Target, a transcriptional regulator from Enterobacteriaceae: MTLTQIHALLAVLEYGGFTEASKRLYMTQSAVSQAISALEDELGVDILIRERRKEIEITAAGSRIVRHLRAIQRDVNAVKEIAEQEKTNPTRTLRIGCFPSACACILPRCDSLF

Starting nanobody binder, numbered sequentially along the chain: QVQLVETGGGLVQAGGSLRLSCAASGNISRINSMGWFRQAPGKQRELVAAILRRIIRLYADSVKGRFTISRDNTKGSVYLQMNSLKPEDTAVYYCAASVDDDLDYDIDYWGRGTQVTVSS

Modelled complex:
């Protein structure tokens, strides 16, 4: 089970179709469909019903599984957000711009140099 | 607060049709999922059909091809068209609604139910 497969499925459900999901994910519709089919094959259950309807239909097992896949997606997003915050707020790296005496006198290590 | 009122139940012969309606009132802007459950005497209440996240349809295997769920986009009303009815469809049918993306565990609101009786 891959994050790409989970993301493809949740995008179809969120945006109401394979066309909108493919645009949001920068994937072809066939790639979205294959990702979801691979996920279903690995789990051994059908999640989406792919009849020739315009409306999205989900299986009962699929509804229960998707509840947990949404939780996984939220945690992945949280990890990415924490990492992005570290890149945009590096608290230790920009103190070089202070006066040398102020920076040097703030830390106990100044004693060993001075 | 949300209130759900079912109409359209009644007595019908096997092979017949009924259309159930569920009118929702109150603070319905928070409702994401609505559906129909049924309970026959001595049985557990079971999901019949649902519209999840306003657009995703789900049907119990026992009603696929015979029942169709639909929603009025402007009023938050939900309908269940029941065709080719069988005696085993006899039950009290309940409208259910939730603020969540599914109807699996926590149902926030229930209707009072409407009786459907299918005679052979």
């Amino acid at each position: 089970m891959t994050l790409t497969q989970i993301h493809a499925l949740l995008a179809v459900l969120e945006y109401g179709g394979f066309t909108e999901a493919s645009k949001r994910l920068y994937m072809t519709q066939s790639a979205v469909s294959q990702a979801i089919s691979a996920l279903e094959d690995e789990l051994g259950v059908d999640i989406l019903i792919r009849e020739r309807r315009k409306e999205i239909e989900i299986t009962a097992a699929g509804s229960r599984i998707v509840r947990h896949l949404r939780a996984i997606q939220r945690d992945v997003n949280a990890v990415k957000e924490i990492a992005e915050q570290e890149k945009t707020n590096p608290t230790r790296t920009l103190r070089i711009g202070c006066f040398p005496s102020a920076c040097a006198c703030i830390l106990p290590r100044c004693d060993s140099l001075f | 607060q949300v209130q759900l009122v079912e109409t359209g139940g009644g007595l019908v012969q096997a092979g017949g049709s009924l259309r159930l309606s569920c009118a929702a009132s109150g603070n319905i802007s928070r409702i994401n999922s609505m559906g129909w459950f049924r309970q026959a005497p001595g049985k557990q209440r079971e999901l019949v059909a649902a519209i999840l996240r306003r657009i995703i349809r789900l049907y119990a295997d026992s009603v696929k091809g015979r029942f169709t769920i639909s929603r009025d986009n402007t009023k938050g009303s939900v309908y269940l068209q029941m065709n080719s009815l069988k005696p085993e469809d006899t039950a009290v049918y309940y409208c259910a609604a939730s603020v969540d993306d599914d109807l699996d565990y926590d149902i926030d609101y229930w209707g009072r139910g409407t009786q459907v009786t299918v005679s052979s």

All structures and effects on binding described here were computed predictions, and none was measured in a laboratory.

## Candidate 1

The binder received R57->E, L58->F and D104->Q. In CDR2, R57 had formed a salt bridge with target E55, and L58 had rested against target I58, T59 and A60. In CDR3, D104 had hydrogen-bonded to target S63. Modelled with the target, the variant was seemingly a weaker binder, and the parent sequence was kept. No reliable pose emerged. A glutamate facing target E55 may have turned attraction into repulsion, although the edits could not be separated.

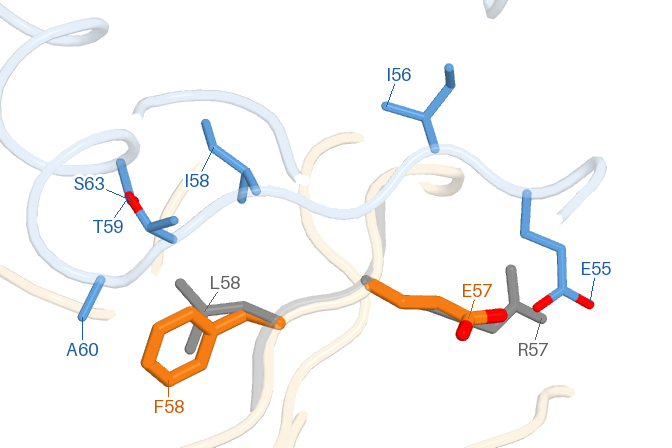
R57->E and L58->F laid onto the parent pose near target E55, I58, T59 and A60, with old side chains gray, new ones orange and target residues blue. Dashes in these pictures mark polar contacts in a single prediction; the discussion ignores those that don't recur across predictions.

## Candidate 2

L58->S shortened the side chain lying against target I58, T59 and A60, and D102->W replaced a CDR3 aspartate paired with target R67. Scoring suggested poorer binding, so neither edit was retained. The binder could not be placed with confidence. Serine offers little nonpolar surface and tryptophan carries no charge, so either loss could have been responsible.

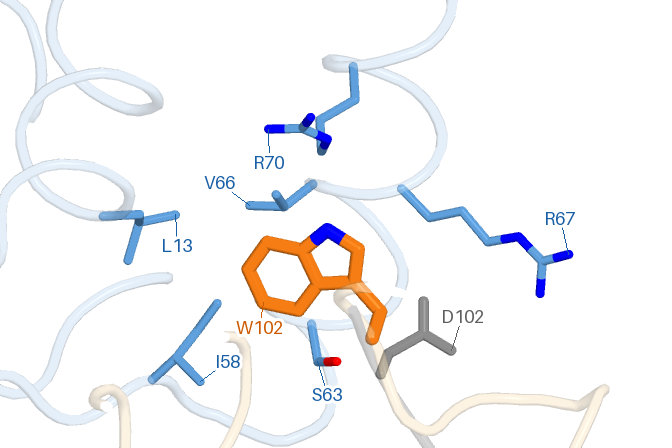
D102->W shown with target S63, V66, R67 and R70.

## Candidate 3

R30->S altered a CDR1 residue with no lasting target contact, and L58->V trimmed the leucine beside target I58, T59 and A60. Predicted binding was roughly equivalent to that of the parent sequence, which stayed in place. S30 made no lasting contact either. V58 kept target I58 and A60 and exchanged T59 for S63, suggesting that a smaller aliphatic residue could serve here.

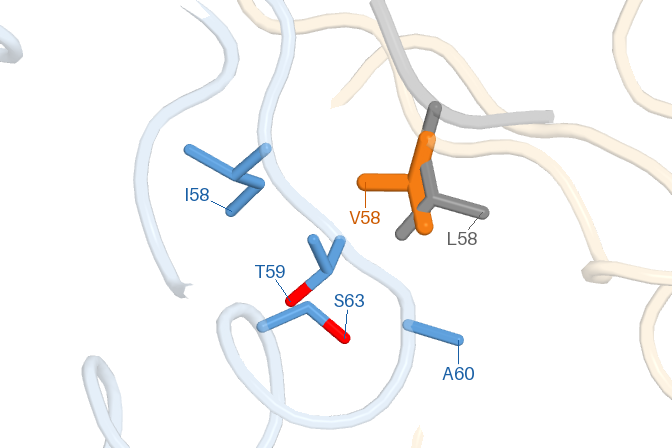
L58->V shown with target I58, T59, A60 and S63.

## Candidate 4

L52->F enlarged a CDR2 residue that had only grazed target I58 and S63, while D102->N neutralized the partner of target R67. With these edits, computed binding came out weaker than for the parent sequence, and both were dropped. The pose was uncertain. Asparagine resembles aspartate in shape but cannot form a salt bridge, and the new ring may also have crowded the interface.

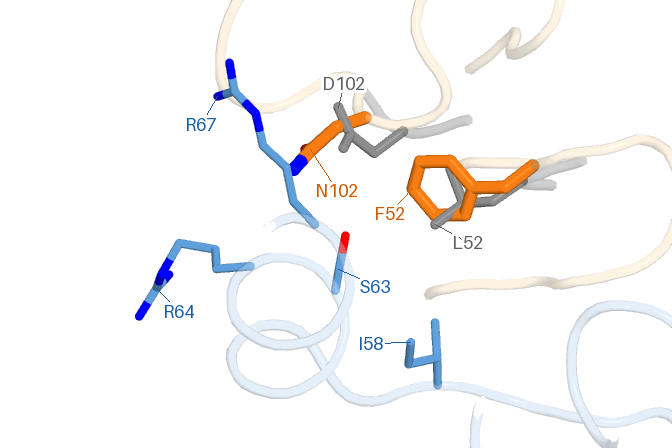
D102->N and L52->F shown with target I58, S63, R64 and R67.

## Candidate 5

L52->F, at the fringe of target I58 and S63, was combined with I56->V. Binder I56 had nestled against a hydrophobic patch of target L13, I56 and I58. Swapped into the parent sequence, the pair impaired predicted binding and was discarded. No dependable pose was obtained. Valine may have covered the patch less fully, but F52 was shared with the previous candidate and was an equally plausible cause.

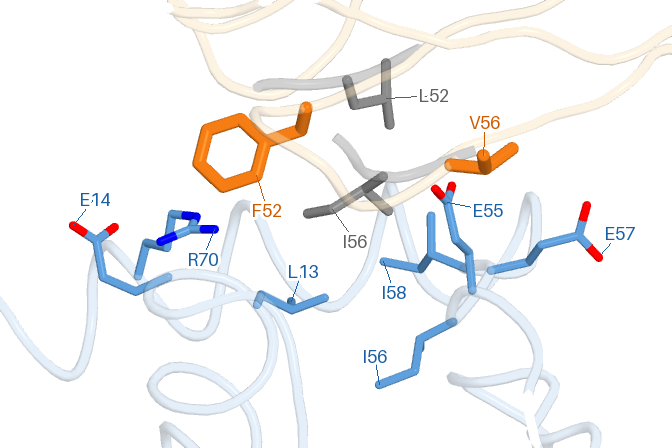
I56->V and L52->F shown with target L13, I56 and I58.

## Candidate 6

The edits were R53->P and S98->A. Binder R53, in CDR2, had formed a salt bridge with target E14 while lying near the like-charged target R70. S98, in CDR3, had no stable contact. Taken together, the edits appeared to disfavor binding in the model and were not kept. The complex had no well-defined arrangement. Proline removed the charge facing target E14, which may have mattered in this background.

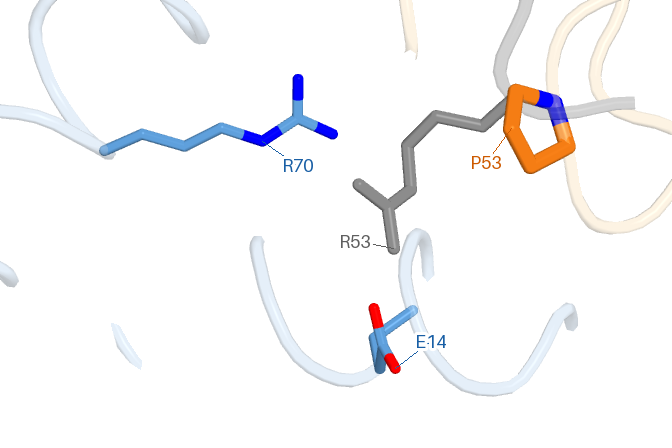
R53->P shown with target E14 and R70.

## Candidate 7

R53->P, replacing the partner of target E14, was paired with L58->V, beside target I58, T59 and A60. The modelled variant seemed a weaker binder, leaving the parent sequence unchanged. Its placement was again unreliable. Since V58 had been tolerated in candidate 3, the proline was the likelier cause in this sequence.

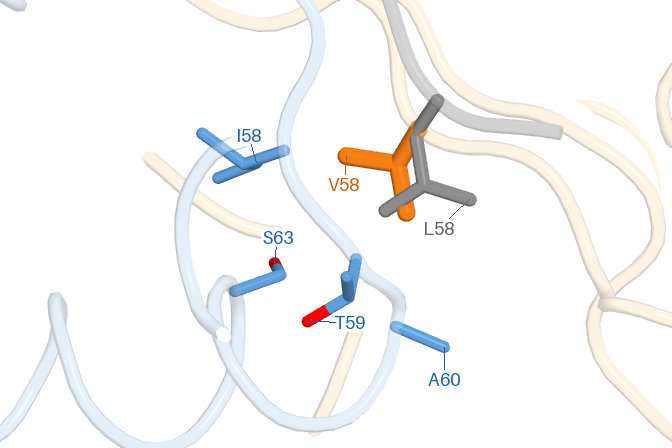
L58->V shown with target I58, T59, A60 and S63.

## Candidate 8

R53->K and R57->N changed the binder arginines paired with target E14 and E55, respectively. The backbone of R57 had also hydrogen-bonded to that of target I56 and I58. Scoring pointed to poorer binding, and the edits were set aside. No trustworthy pose resulted. Lysine preserved the charge with a different geometry, whereas asparagine gave up both charge and length; either may have loosened CDR2.

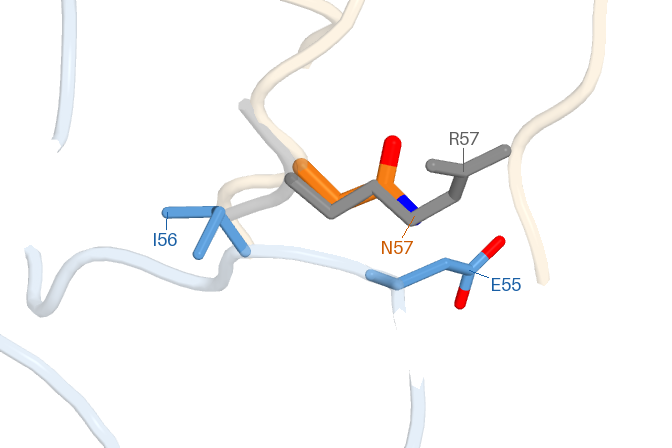
R57->N shown with target E55 and I56.

## Candidate 9

I55->H changed a CDR2 residue in slight contact with target L13, G16 and I56, and L58->W put a large ring beside target I58, T59 and A60. The prediction was worse than for the parent sequence, which was retained. The binder's position was unresolved. As with phenylalanine in candidate 1, an aromatic residue may have been too bulky at position 58, though neither was tested alone.

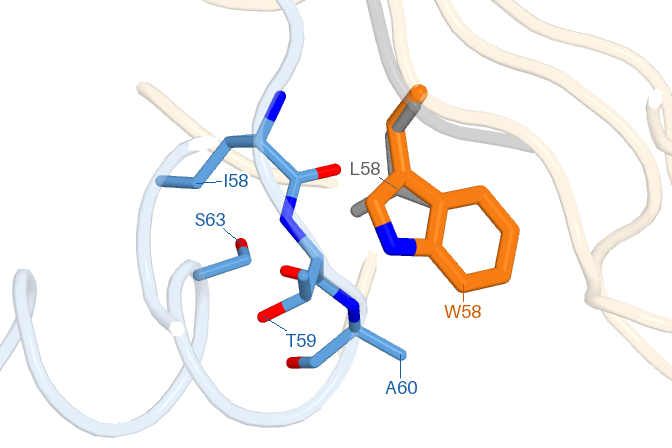
L58->W laid onto the parent pose near target I58, T59, A60 and S63.

## Candidate 10

R57->L removed the charge facing target E55, and Y59->V removed a CDR2 ring that had leaned on target E57. Computed binding came out about equal to that of the parent sequence, and the edits were not adopted. L57 lay against target E55 and E57 and preserved the backbone hydrogen bonds to target I56 and I58. V59 only brushed target E57 and I58, and binder I56 lost contact with target I56. The salt bridge thus seemed dispensable when backbone pairing and side-chain packing remained.

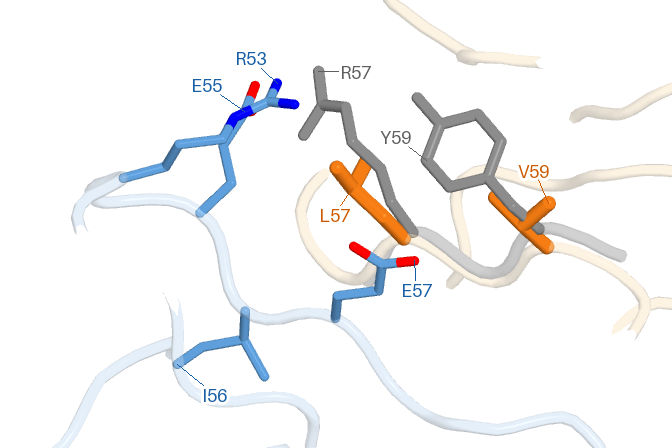
R57->L and Y59->V shown with target E55, I56 and E57.

## Candidate 11

L58->V, beside target I58, T59 and A60, was combined with D100->S and I107->V, at CDR3 positions without persistent contacts. Introduced together, they boosted predicted binding, and the variant became the parent sequence. V58 met target I58, A60 and S63, while S100 and V107 gained no steady contacts. Binder D101 lost its packing and salt bridge with target R70. The contacts did not explain the gain; since V58 had been neutral in candidate 3, an indirect CDR3 effect was possible.

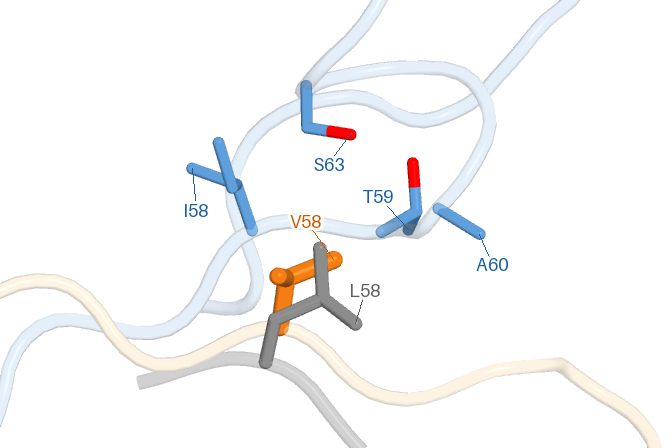
L58->V shown with target I58, T59, A60 and S63.

## Candidate 12

V58->L restored leucine where valine had contacted target I58, A60 and S63, and D101->E lengthened a residue now only skimming target R70. Jointly, the edits appeared to disfavor modelled binding and were dropped. No convincing pose was found. Leucine may have fitted less well in the new background, but an effect of the glutamate could not be excluded.

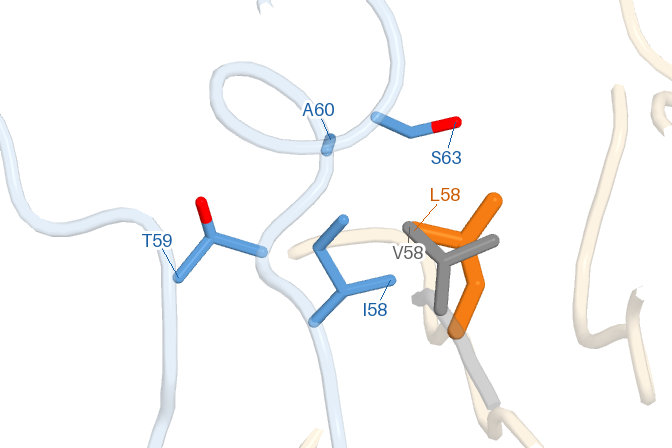
V58->L shown with target I58, T59, A60 and S63.

## Candidate 13

I55->Y and D101->I altered two marginal contacts, the former with target L13, G16 and I56 and the latter with target R70. Modelled in complex, the variant was seemingly no different as a binder, so the parent sequence stood. Y55 hydrogen-bonded to the backbone of target L13 and E14 and lay against G16 and I56. I101 rested on target R70, while V58 lost target S63. The added contacts brought no net predicted benefit, perhaps because of offsetting shifts elsewhere.

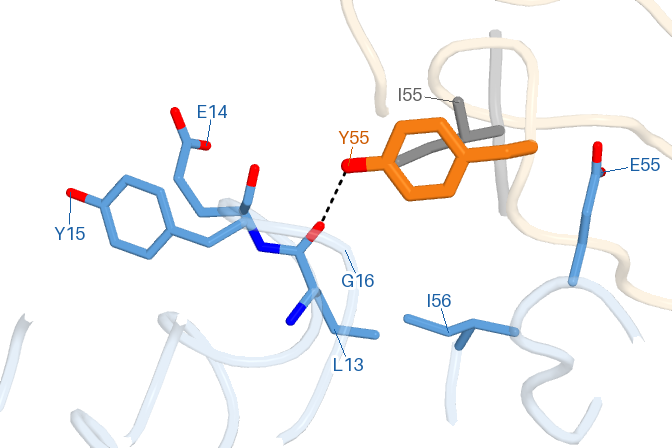
I55->Y shown with target L13, E14, G16 and I56.

## Candidate 14

Y59->W enlarged the ring against target E57, and D106->E extended a CDR3 aspartate that formed a salt bridge with target R67 in the parent sequence. Scoring suggested much poorer binding, and neither edit was carried forward. The pose could not be established. Both edits preserved chemical character while adding size, so a steric mismatch at either site was plausible.

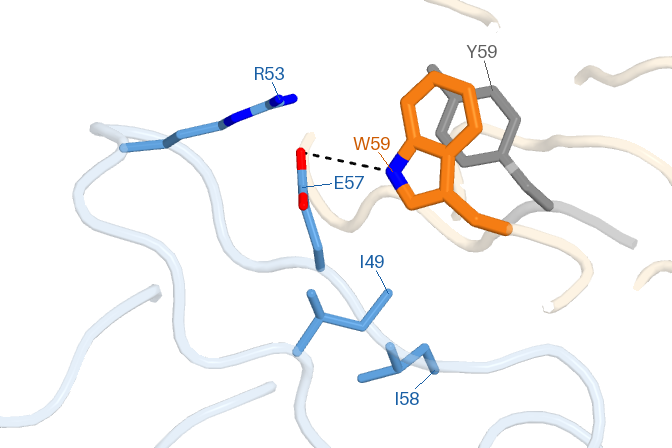
Y59->W shown with target I49, E57 and I58.

## Candidate 15

N32->E changed a CDR1 residue with no stable contact, and I55->N made polar the residue grazing target L13, G16 and I56. The prediction was better than for the parent sequence, and both edits were adopted. E32 made no steady contact, and N55 only brushed target E55 and I56.

Elsewhere, binder R54 gained a hydrogen bond to the backbone of target E14. Binder Y59 gained contact with target I49 and a backbone hydrogen bond with target I58. Binder R53 lost its salt bridge with target E14 and its proximity to R70, and D106 lost its salt bridge with target R67. A reseating of CDR2, with more backbone pairing and less repulsion, may have accounted for the gain.

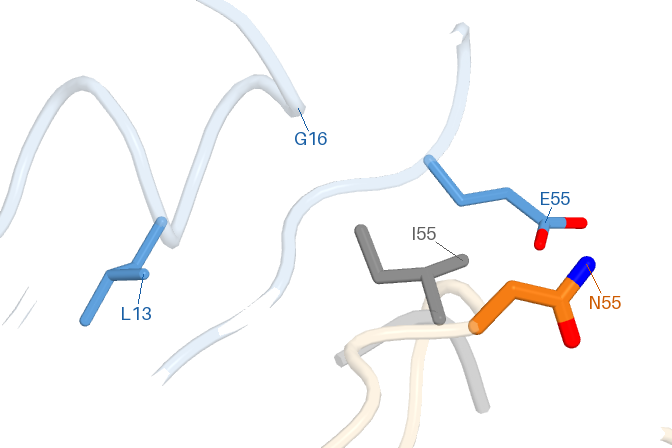
I55->N shown with target L13, G16 and E55.

## Candidate 16

I56->R placed a charge at the patch of target L13, I56 and I58. D104->T replaced an aspartate that by then lay against target R64 in a salt bridge. Computed binding came out far weaker than for the parent sequence, which was kept. No credible pose remained. Burying arginine among hydrophobic residues is generally costly, and the missing acid may have compounded this.

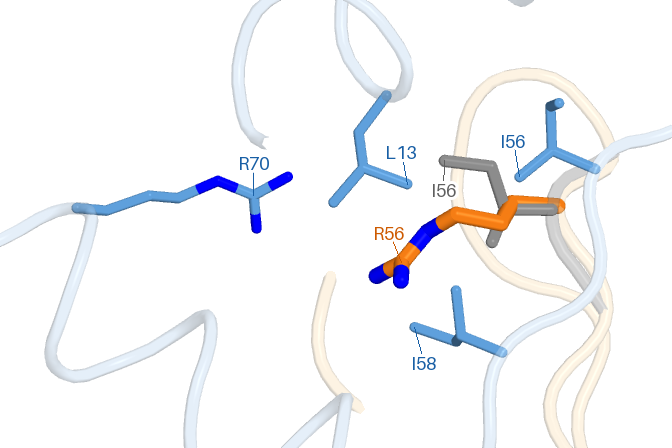
I56->R laid onto the parent pose near target L13, I56, I58 and R70.

## Candidate 17

The edits were I56->L, at the patch of target L13, I56 and I58, and D102->T and Y105->Q, which replaced the acid and the ring contacting target R67. In the parent sequence, they greatly impaired predicted binding and were rejected. The binder had no clear placement. Removing both partners of target R67 was a likely contributor, and leucine's different branching may also have suited the patch less well.

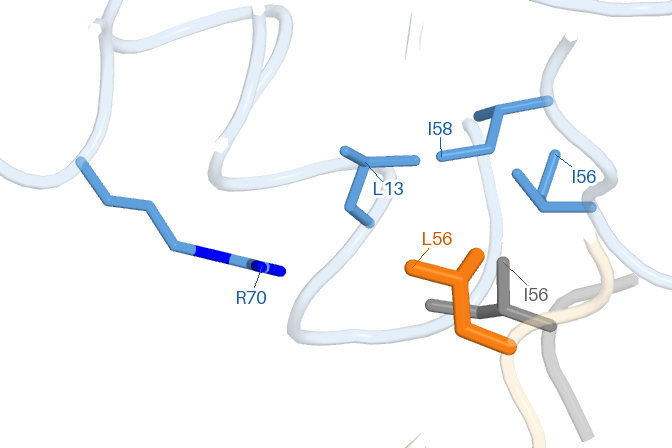
I56->L shown with target L13, I56, I58 and R70.

## Candidate 18

V99->Y and L103->I changed CDR3 residues that had no sustained target contact. As a pair, they appeared to favor binding in the model and entered the parent sequence. Neither new residue contacted the target steadily, but binder Y105 gained packing against target R64 and a hydrogen bond to target H68. The edits may have reshaped the loop so that it presented Y105 better to this helix.

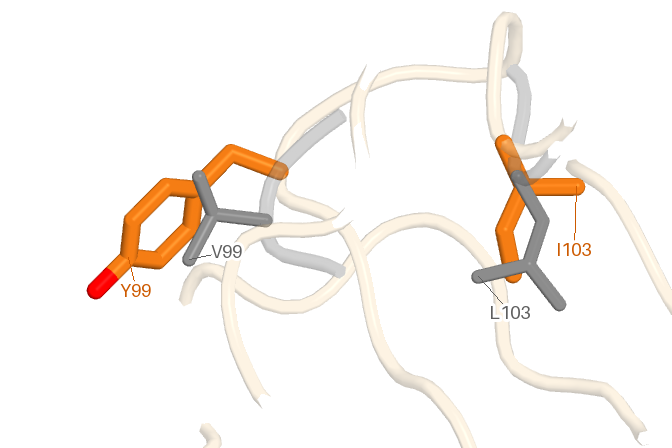
V99->Y and L103->I, with no target residue close enough to be drawn.

## Candidate 19

R53->P and D101->E were combined, at positions then only in light contact with target E14 and R70, respectively. The modelled variant was seemingly a stronger binder and became the parent sequence. E101 formed a salt bridge with target R70, plausibly through its longer reach. P53 had no lasting contact, while binder R54 now lay against target E14, though near the like-charged R70.

Both edits had appeared in candidates with poorer predictions. Proline may have become acceptable once R53 no longer held the salt bridge to target E14, and E101 was now accompanied by V58 rather than leucine. Their separate contributions remained unknown.

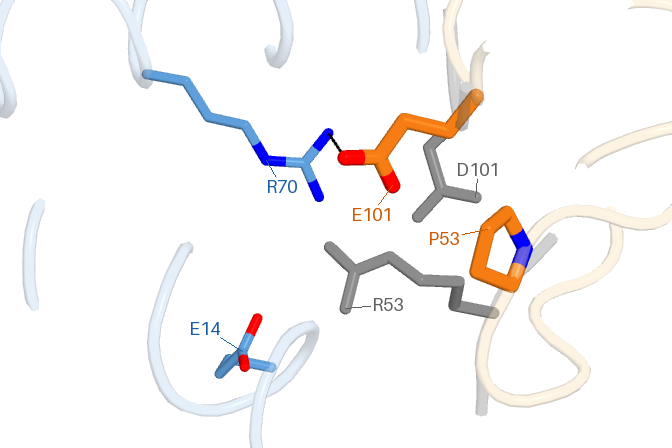
D101->E and R53->P shown with target E14 and R70.

## Final design and target preferences

Candidate 19 was the best design overall: QVQLVETGGGLVQAGGSLRLSCAASGNISRIESMGWFRQAPGKQRELVAAILPRNIRVYADSVKGRFTISRDNTKGSVYLQMNSLKPEDTAVYYCAASYSEDIDYDVDYWGRGTQVTVSS

It carried N32->E, R53->P, I55->N, L58->V, V99->Y, D100->S, D101->E, L103->I and I107->V. Its predicted binding was far better than that of the starting nanobody, with moderate confidence in the interface.

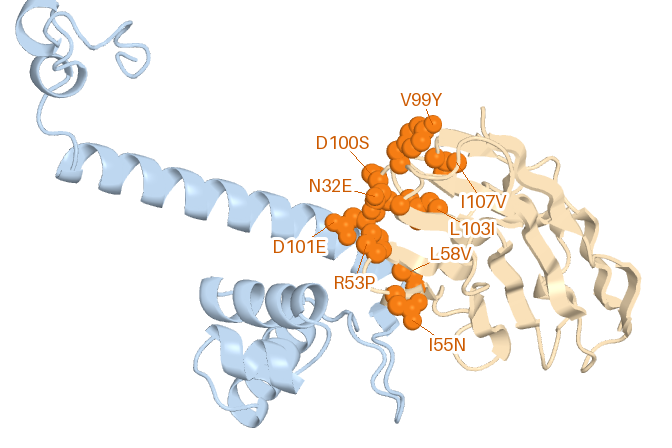
The whole final complex, with the target pale blue, the binder pale orange and side chains differing from the start as orange spheres.

The predictions favored a CDR2 that paired its backbone with the target, through binder R57 with target I56 and I58, and binder Y59 with target I58 and A60. They favored isoleucine at binder position 56, against target L13, I56 and I58, and a compact aliphatic residue, here valine, at 58. Binder R54 supplied a positive charge for target E14, and R57 did so for target E55, although leucine was tolerated at 57. Binder Y59 and framework K64 covered target I49.

For the target's arginine-rich helix, the predictions favored an acidic CDR3: binder E101 for target R70, D102 and D106 for R67, and D104 for R64. Binder Y105 added a ring against target R64 and R67 and a hydrogen bond to H68. Edits outside the direct contacts also accompanied gains, possibly by positioning the loops.

The predictions argued against replacing binder I56, D102 or D104, against phenylalanine at 52, glutamate or asparagine at 57, and aromatic residues or serine at 58, and against combining W59 with E106. Because every candidate carried several edits, these cautions applied most firmly to the combinations tested.